Recognition of 3-dehydroquinate dehydratase by a minibinder

The target is 3-dehydroquinate dehydratase from Actinomycetes: MSTDAAGSEPAPILLLNGPNLNTLGIRQPEVYGSATLADVVELAERTAGELGYGLRAAQTNHEGQMIDWLHEARGNISGIVINPAAWTHTSVALADALVIPEVPIIEVHISNVHQREAFRHHSYVSPLASGIVVGCGIRGYEFAIRRLVEVLG

The starting design is an 81-residue minibinder: GRLVRLVEREREDGWTRFRFAVNPSDDDDFDFDDDDDDGVLYVEVSLSDDGRFAIRPDGPDRLSPRVTERAFDAAEEELRR

Structure prediction before any mutation:
Amino acid sequence: MSTDAAGSEPAPILLLNGPNLNTLGIRQPEVYGSATLADVVELAERTAGELGYGLRAAQTNHEGQMIDWLHEARGNISGIVINPAAWTHTSVALADALVIPEVPIIEVHISNVHQREAFRHHSYVSPLASGIVVGCGIRGYEFAIRRLVEVLG
Amino acid sequence: GRLVRLVEREREDGWTRFRFAVNPSDDDDFDFDDDDDDGVLYVEVSLSDDGRFAIRPDGPDRLSPRVTERAFDAAEEELRR
Repeated sequence: MSTDAAGSEPAPILLLNGPNLNTLGIRQPEVYGSATLADVVELAERTAGELGYGLRAAQTNHEGQMIDWLHEARGNISGIVINPAAWTHTSVALADALVIPEVPIIEVHISNVHQREAFRHHSYVSPLASGIVVGCGIRGYEFAIRRLVEVLG
Repeated sequence: GRLVRLVEREREDGWTRFRFAVNPSDDDDFDFDDDDDDGVLYVEVSLSDDGRFAIRPDGPDRLSPRVTERAFDAAEEELRR
């Protein structure tokens, strides 16, 4: 009889969005465009599905909640796509948590953070990431998922 | 057609950084040597020896999927040379 490996669906990709991304499509459309977080999740689900992966998506404004989600993800996901938002530039705690699931990470930013305030130029997440996608709008999530699946290959 | 042109290549610390001029249209007749550079977007793509990548615009404009894919594919092709 075929084993689990032959018939198994891969564990889902985890999509994480950090603080204030729940307001996407409302604030600063000249920076972020008019698409909403729901649009991002729908695009990501469709992209992952085309590639044979499920998607788990979550957003929080609470740093500890994201850390707890990363603990819970260990052993249960194939890879991470994360837009850490402001925590990109501030959170050693998130960076430490991101390695706990032991899966590849793609870091995403909707806007070109390198064309903005100087404090946005440093990322605690980038050293941990297999890929970094900056300034591609919400379609950066689609590109990130496709590249993540290539990495999982 | 010529949809992407390598502008700069630099190697540092195990990374190769490429800068491309990318035609955002489907028109294969685009001429990069024309003195009129309106509509061309510049994209930085970095590829590491251990298979990591970074991609970003070299300017204020957001990248479309077409531009992003053209630049990334061009970088991978250049690295294989």

The site centres on an exposed target strand, Gly131 to Val134, and a neighbouring helix bearing Arg139, Phe143 and Arg147. The binder's fourth strand pairs with the target strand through backbone hydrogen bonds, and its helix lies against the target helix. Below, residues numbered above 100 belong to the target, and the rest to the binder unless stated otherwise.

All structures and outcomes come from prediction, and actual binding may differ. Each candidate is made from, and compared with, the template, meaning the best design so far.

The first candidate carries I55L, R56Q and P57H. Ile55 pairs with Ile132 and Val134, Arg56 rests on His114 and Val134, and Pro57 hydrogen-bonds to Asn112 through its backbone. Predicted binding is greatly reduced, and no reliable complex emerges. Changing consecutive residues may disturb the strand pairing, although none can be blamed individually.

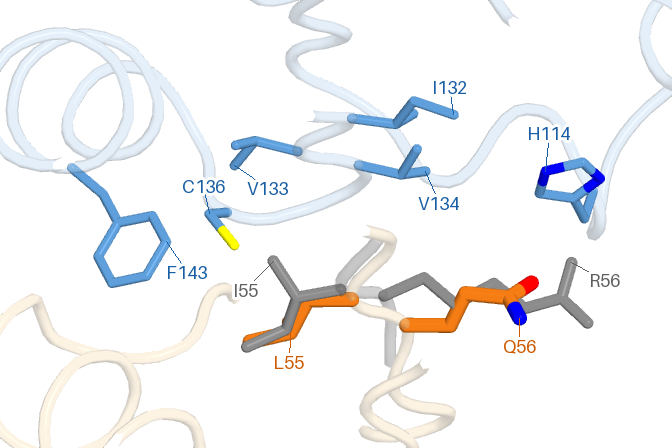
I55L and R56Q on the template's pose near Ile132, Val134 and His114, with old side chains gray, new ones orange and target residues blue. The close-ups each come from a single predicted structure, whose polar contacts are dashed; the description keeps to bonds found in a majority of the models.

G59L, P60G and F72L alter a loop and the helix. Gly59 hydrogen-bonds to Asn112, Pro60 grazes Gln115, and Phe72 lies against Phe143 and Arg147. This candidate ranks far lower, with its placement uncertain. Moving a glycine and removing a proline could reshape the loop, while leucine offers the target helix less surface than phenylalanine.

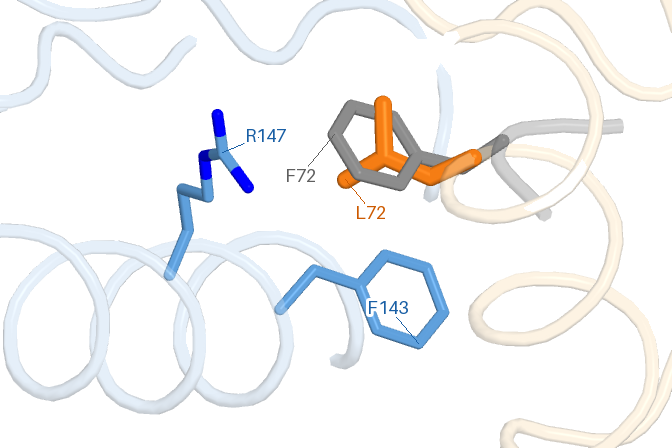
F72L beside Phe143 and Arg147.

Next come R52K, P60R and L63I. Arg52 leans on Ser130, Pro60 sits at the margin, and Leu63 bonds to the Gly135 backbone and touches Cys136. The modelled interface deteriorates sharply. Lys52 gains a hydrogen bond to the Pro127 backbone and Ile63 one to Arg139, but the binder shifts and Phe53 leaves Val133 and Phe143. The new polar contacts apparently cannot repay the lost packing.

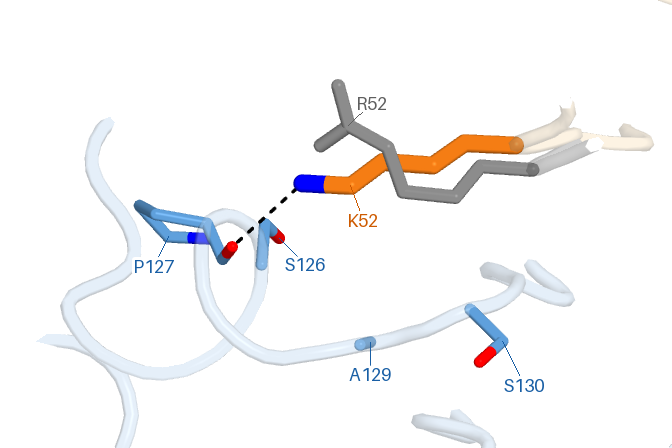
R52K near Pro127 and Ser130.

R62W, T68N and E76M replace an arginine that skims the surface around Gly135, a threonine packed against Cys136 and Phe143, and a glutamate with no lasting contact. The result is a much poorer predicted binder with no dependable pose. Tryptophan may crowd the loop, and polar asparagine may be ill suited to the ring of Phe143.

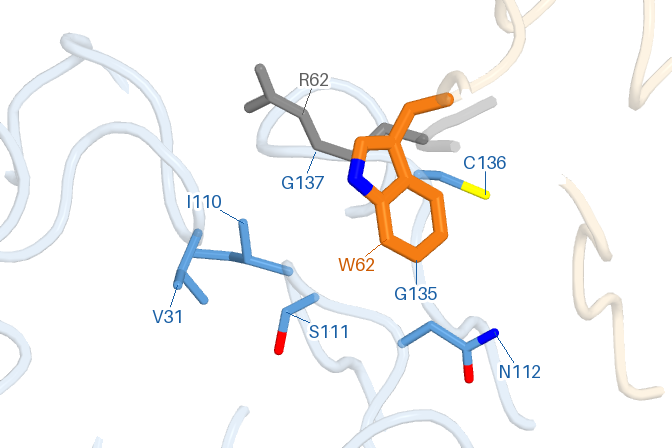
R62W on the template's pose near Ile110, Gly135 and Gly137.

Another candidate combines P57S, D61N and P65L. Pro57 contacts Asn112 and Gly135, Asp61 brushes Gly135, and Pro65 rests on Arg139. It is predicted to bind better and becomes the template. The binder resettles, with Ser57 bonded to the Val134 backbone, Leu65 against Glu142, Phe143 and Arg146, and Ile55 reaching Phe143. Asn61 remains peripheral, and Gly59 and Leu63 lose their hydrogen bonds. Serine has the backbone NH that proline lacks, so the gain plausibly comes from longer strand pairing together with fuller helix packing.

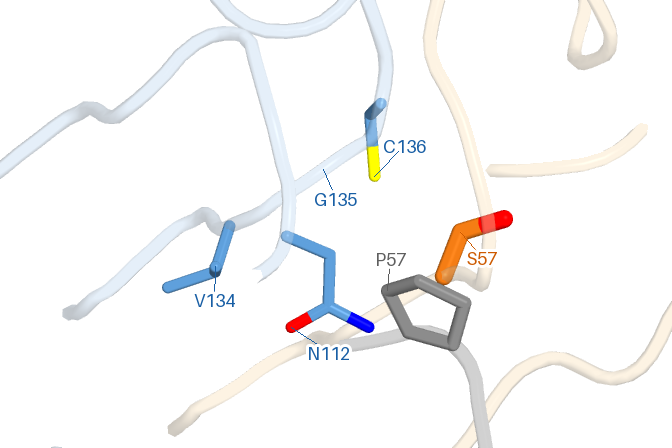
P57S beside Asn112, Val134 and Gly135.

In the new template, Ala54 hardly meets Ile132, Arg56 lies on Asn112 and Val134, and Leu79 has no stable target contact. With A54V, R56S and L79A, predicted binding is essentially unchanged, so the template stays. Val54 packs against Phe119 and Ile132, while Ser56 keeps only Val134. Either the gain and loss cancel or this face of the strand matters little.

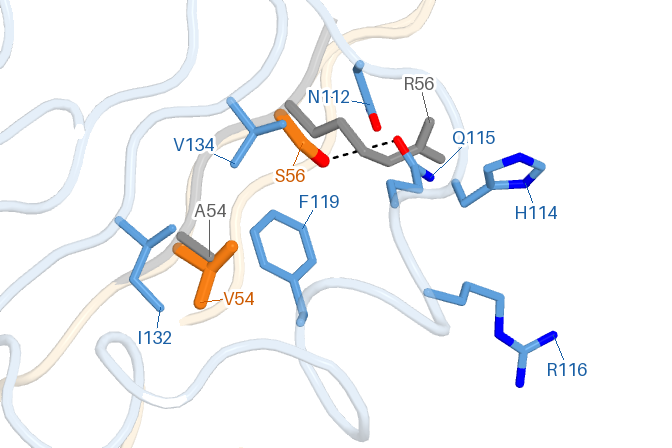
R56S and A54V near Asn112, Phe119, Ile132 and Val134.

F53I, D58E and L65I are tested together. Phe53 nestles among Ile106, Ser130, Gly131, Val133, Phe143 and Arg147, Asp58 grazes Asn112 and Gly135, and Leu65 covers the target helix. Predicted binding falls steeply, and the model cannot place the binder with confidence. Isoleucine probably cannot fill the space of the Phe53 ring, and its branching near the backbone is also less favorable than leucine in a helix.

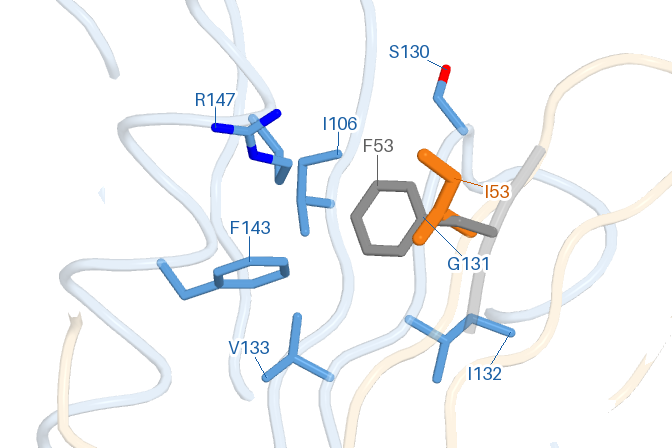
F53I on the template's pose among Ile106, Val133, Phe143 and Arg147.

The mutations I55L, D58N and T68Y affect an isoleucine packed on Val133 and Phe143, the marginal Asp58, and a threonine that now touches only Phe143. The modelled interface improves, and all three mutations pass into the template. Tyr68 spans Cys136, Arg139 and Phe143. Leu55 keeps the strand pairing and the Phe143 contact, and Asn58 stays at the edge. The broad tyrosine ring is the likeliest contributor, though it is not tested alone. Evidently I55L, also present in the first candidate, is acceptable in this setting.

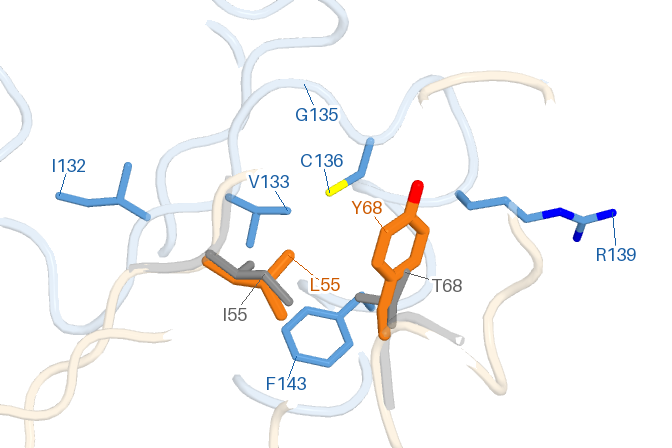
I55L and T68Y near Val133, Cys136, Arg139 and Phe143.

R52F, L55F and Y68F put phenylalanine in place of Arg52 on Ser130, Leu55 on Phe143, and Tyr68 across Cys136, Arg139 and Phe143. This candidate ranks lower. Phe52 still meets Ser130, Phe55 turns to Cys136, and Phe68 lies on Phe143 and Arg147. Leu63 gains packing, but Phe53 and Glu69 lose Phe143. The added aromatic bulk seems to rearrange a cluster that already fits.

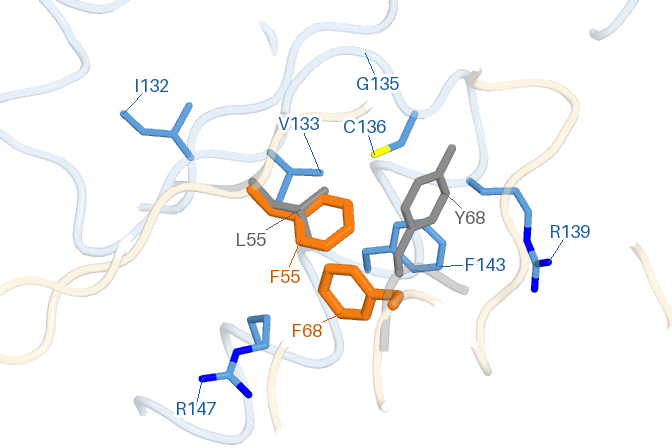
L55F and Y68F near Cys136, Arg139, Phe143 and Arg147.

G51Q, R56T and S57L follow. Gly51 skims Ser130, Arg56 touches Asn112 and hydrogen-bonds to His114, and Ser57 pairs with Val134. The candidate ranks about level with the template, which is retained. Gln51 adds little, Thr56 rests on Val134, and Leu57 preserves the pairing, while it and Asn58 bond to Asn112. That leucine can stand in for serine suggests that position 57 contributes mainly its backbone.

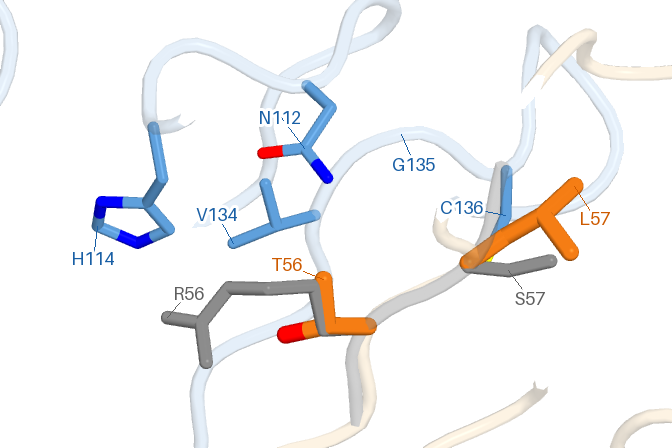
S57L and R56T near Asn112, His114 and Val134.

R52M, F53L and Y68E change the arginine on Ser130 and both the rings of Phe53 and Tyr68, which flank Phe143. The design is predicted to bind far worse and finds no convincing orientation. Shrinking one ring to leucine and exchanging the other for a charge probably strips away much of the nonpolar contact.

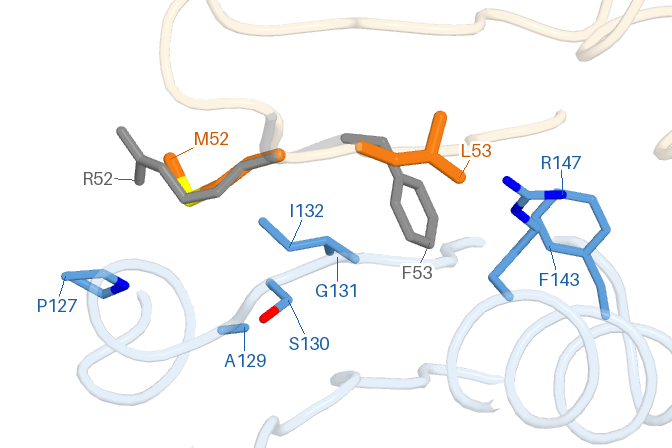
F53L and R52M on the template's pose near Ser130, Phe143 and Arg147.

L65F, E69P and F72S run along the binder's helix. Leu65 touches Glu142, Phe143 and Arg146, Glu69 packs on Phe143 and forms a salt bridge with Arg146, and Phe72 covers Phe143 and Arg147. The candidate ranks much lower and lacks a trustworthy pose. Proline removes the salt bridge and may break the helix, while serine is too small to replace a ring.

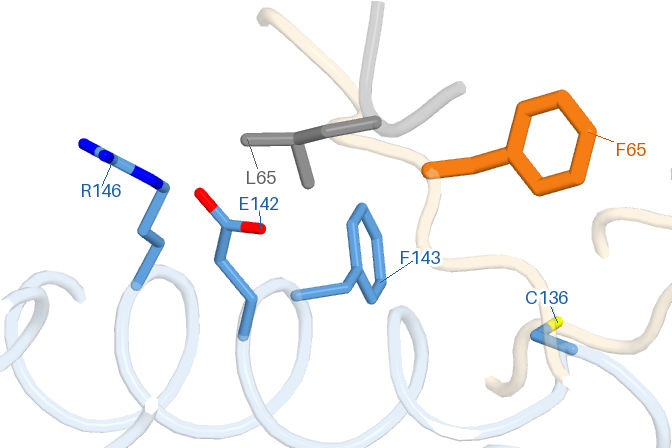
L65F on the template's pose beside Glu142, Phe143 and Arg146.

With F53L, L55W and E76S, the mutations fall on the pocket-filling Phe53, its neighbour Leu55 on Phe143, and a glutamate that just reaches Arg147. Predicted binding is severely reduced, leaving the complex undefined. Extra bulk at position 55 does not appear to make up for a smaller side chain at 53.

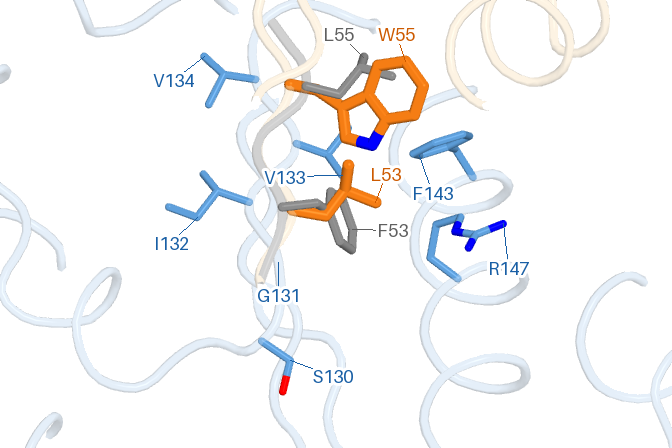
F53L and L55W on the template's pose near Val133, Phe143 and Arg147.

L55W next accompanies P60H and N61H. Leu55 contacts Phe143, Pro60 now rests on Cys136, and Asn61 brushes the target's Val31, Tyr32 and Gly33. The modelled interface deteriorates markedly. Trp55 reaches Val133, Phe143 and Arg147, and His60 bonds to the Gly135 backbone, but the binder moves. Phe53 loses Val133 and Phe143, and Tyr68 loses Arg139. Tryptophan probably competes for the space that Phe53 occupies.

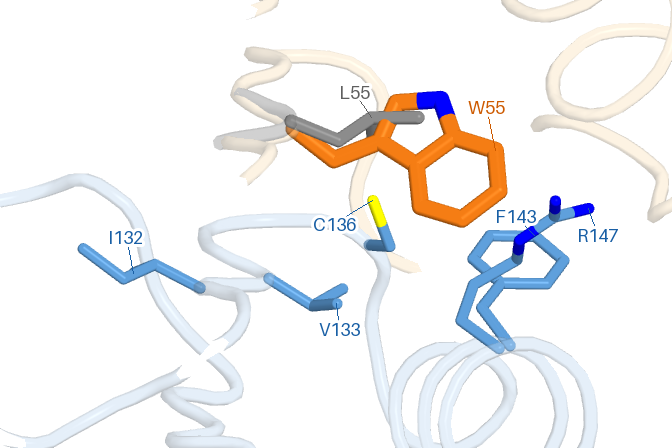
L55W near Val133, Phe143 and Arg147.

L55V, L63V and F72L shorten Leu55 and Phe72, both on Phe143, and Leu63, which lightly touches Arg139. This is a poorer predicted binder. Val55 and Leu72 keep their partners and Val63 gains a backbone bond to Arg139, yet Phe53 parts from Phe143 and Tyr68 from Arg139. Smaller side chains may give the neighbouring rings less support.

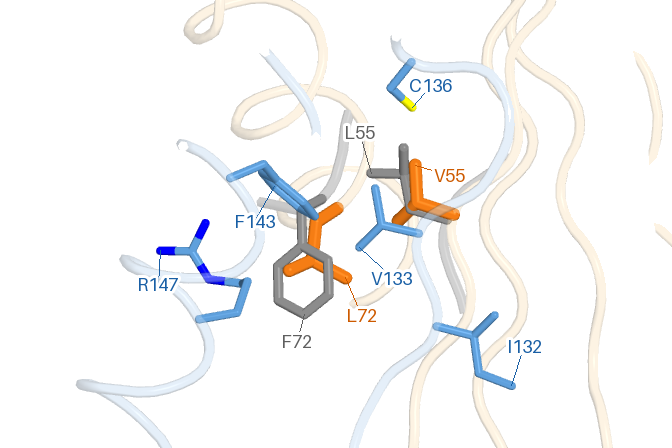
L55V and F72L near Phe143 and Arg147.

A54V, P60A and L65F modify Ala54 at the fringe of Ile132, Pro60 on Cys136, and Leu65 on the target helix. Predicted binding is about the same, and the template stands. Val54 packs on Ile132, Ala60 bonds to the Gly135 backbone, and Phe65 takes over leucine's partners. Leu55 gains contacts while Tyr68 loses Arg139 and Phe143, perhaps an even trade. The tolerance of Phe65 here points to E69P or F72S as the problem in the earlier helix candidate.

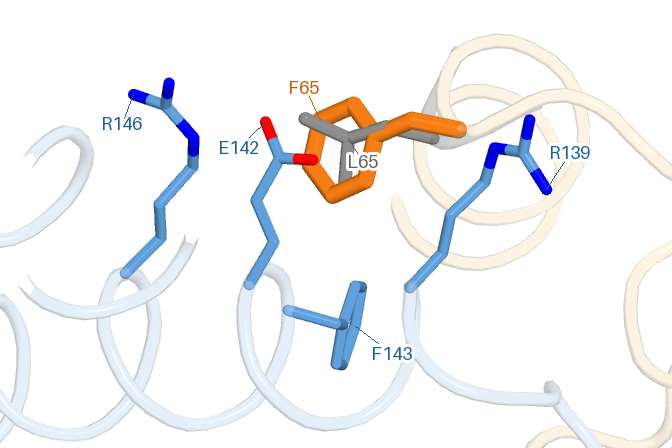
L65F beside Glu142, Phe143 and Arg146.

F53R, P60F and E69P replace the ring in the pocket, the proline on Cys136 and the glutamate paired with Arg146. The candidate is predicted to bind much worse, with no well-defined complex. Arginine would bring a positive charge into a largely nonpolar pocket beside Arg147, and proline again threatens the helix.

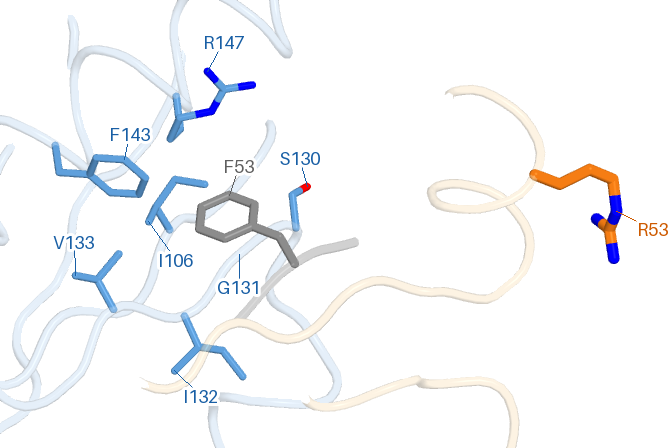
F53R on the template's pose among Ile106, Val133, Phe143 and Arg147.

Y42P, R56L and E69I act on polar links, namely Tyr42 to Gln115, Arg56 to His114 and Glu69 to Arg146. The design ranks far lower. The binder shifts, none of the new residues holds a steady target contact, and Phe53 loses Val133. Since serine and threonine are tolerated at 56, the lost salt bridge or a proline distorting the binder's third strand is a likelier cause than the absence of Arg56.

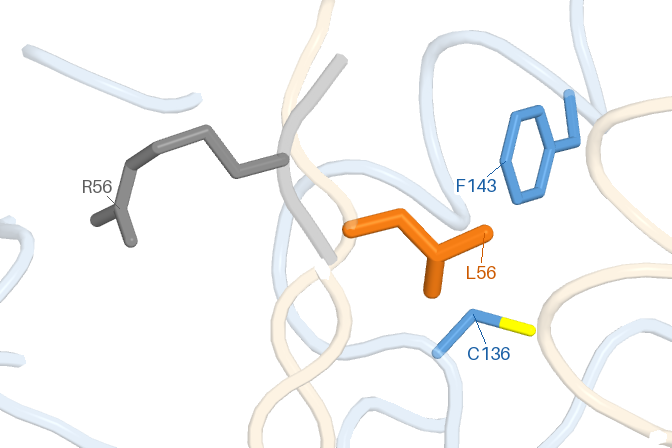
R56L with Cys136 and Phe143, the template overlaid on the candidate's pose.

F53V, L55V and P60R alter Phe53 in its pocket, Leu55 on Phe143 and Pro60 on Cys136. Predicted binding is reduced. Both valines maintain the strand pairing, and Arg60 bonds to the backbone of the target's Glu30, Gly135 and Gly137, but Val53 makes none of the ring's packing contacts. Hydrogen bonds seem to hold the pose without compensating for the vacated pocket.

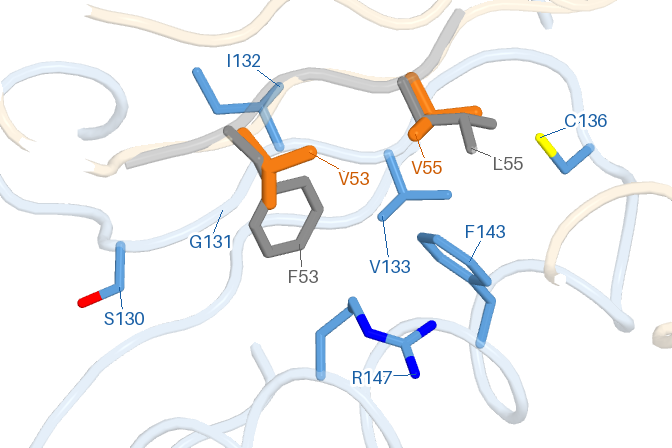
F53V and L55V near Ile132, Val133, Phe143 and Arg147.

The best design is therefore the template carrying I55L, P57S, D58N, D61N, P65L and T68Y. It ranks higher than the starting design, and its interface is predicted with confidence: GRLVRLVEREREDGWTRFRFAVNPSDDDDFDFDDDDDDGVLYVEVSLSDDGRFALRSNGPNRLSLRVYERAFDAAEEELRR

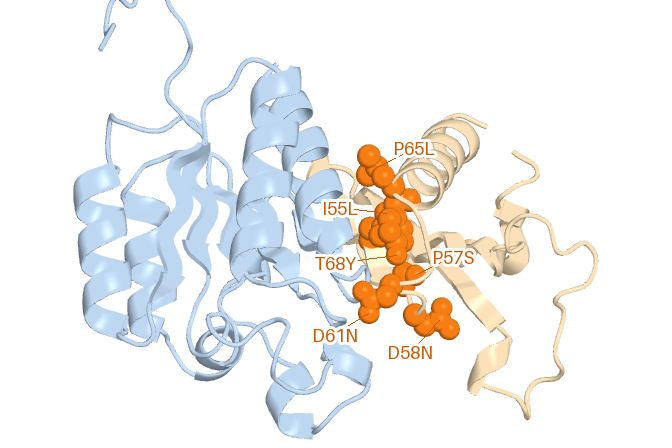
The final complex, with the target pale blue, the binder pale orange and side chains that differ from the start as orange spheres.

For this target, the predictions favor a paired strand beside a close-fitting cluster around Phe143. Binder positions 53, 55 and 57 supply backbone hydrogen bonds to Ser130, Ile132 and Val134, which argues against proline at 57. Phenylalanine is preferred at 53, where every candidate with a substitute ranks lower. Position 55 suits a medium aliphatic residue such as leucine. On the helix, the favored set is leucine or phenylalanine at 65, tyrosine at 68, glutamate at 69 opposite Arg146, and phenylalanine at 72. Positions 54 and 56 allow some variation.

The predictions discourage a small or charged residue at 53, aromatic bulk or valine at 55, asparagine or glutamate at 68, and proline within the helix. Because mutations always come in groups, these preferences are inferences. The recurring pattern is that added hydrogen bonds at the edge do not rescue predicted binding once Phe53 loses its packing against Phe143.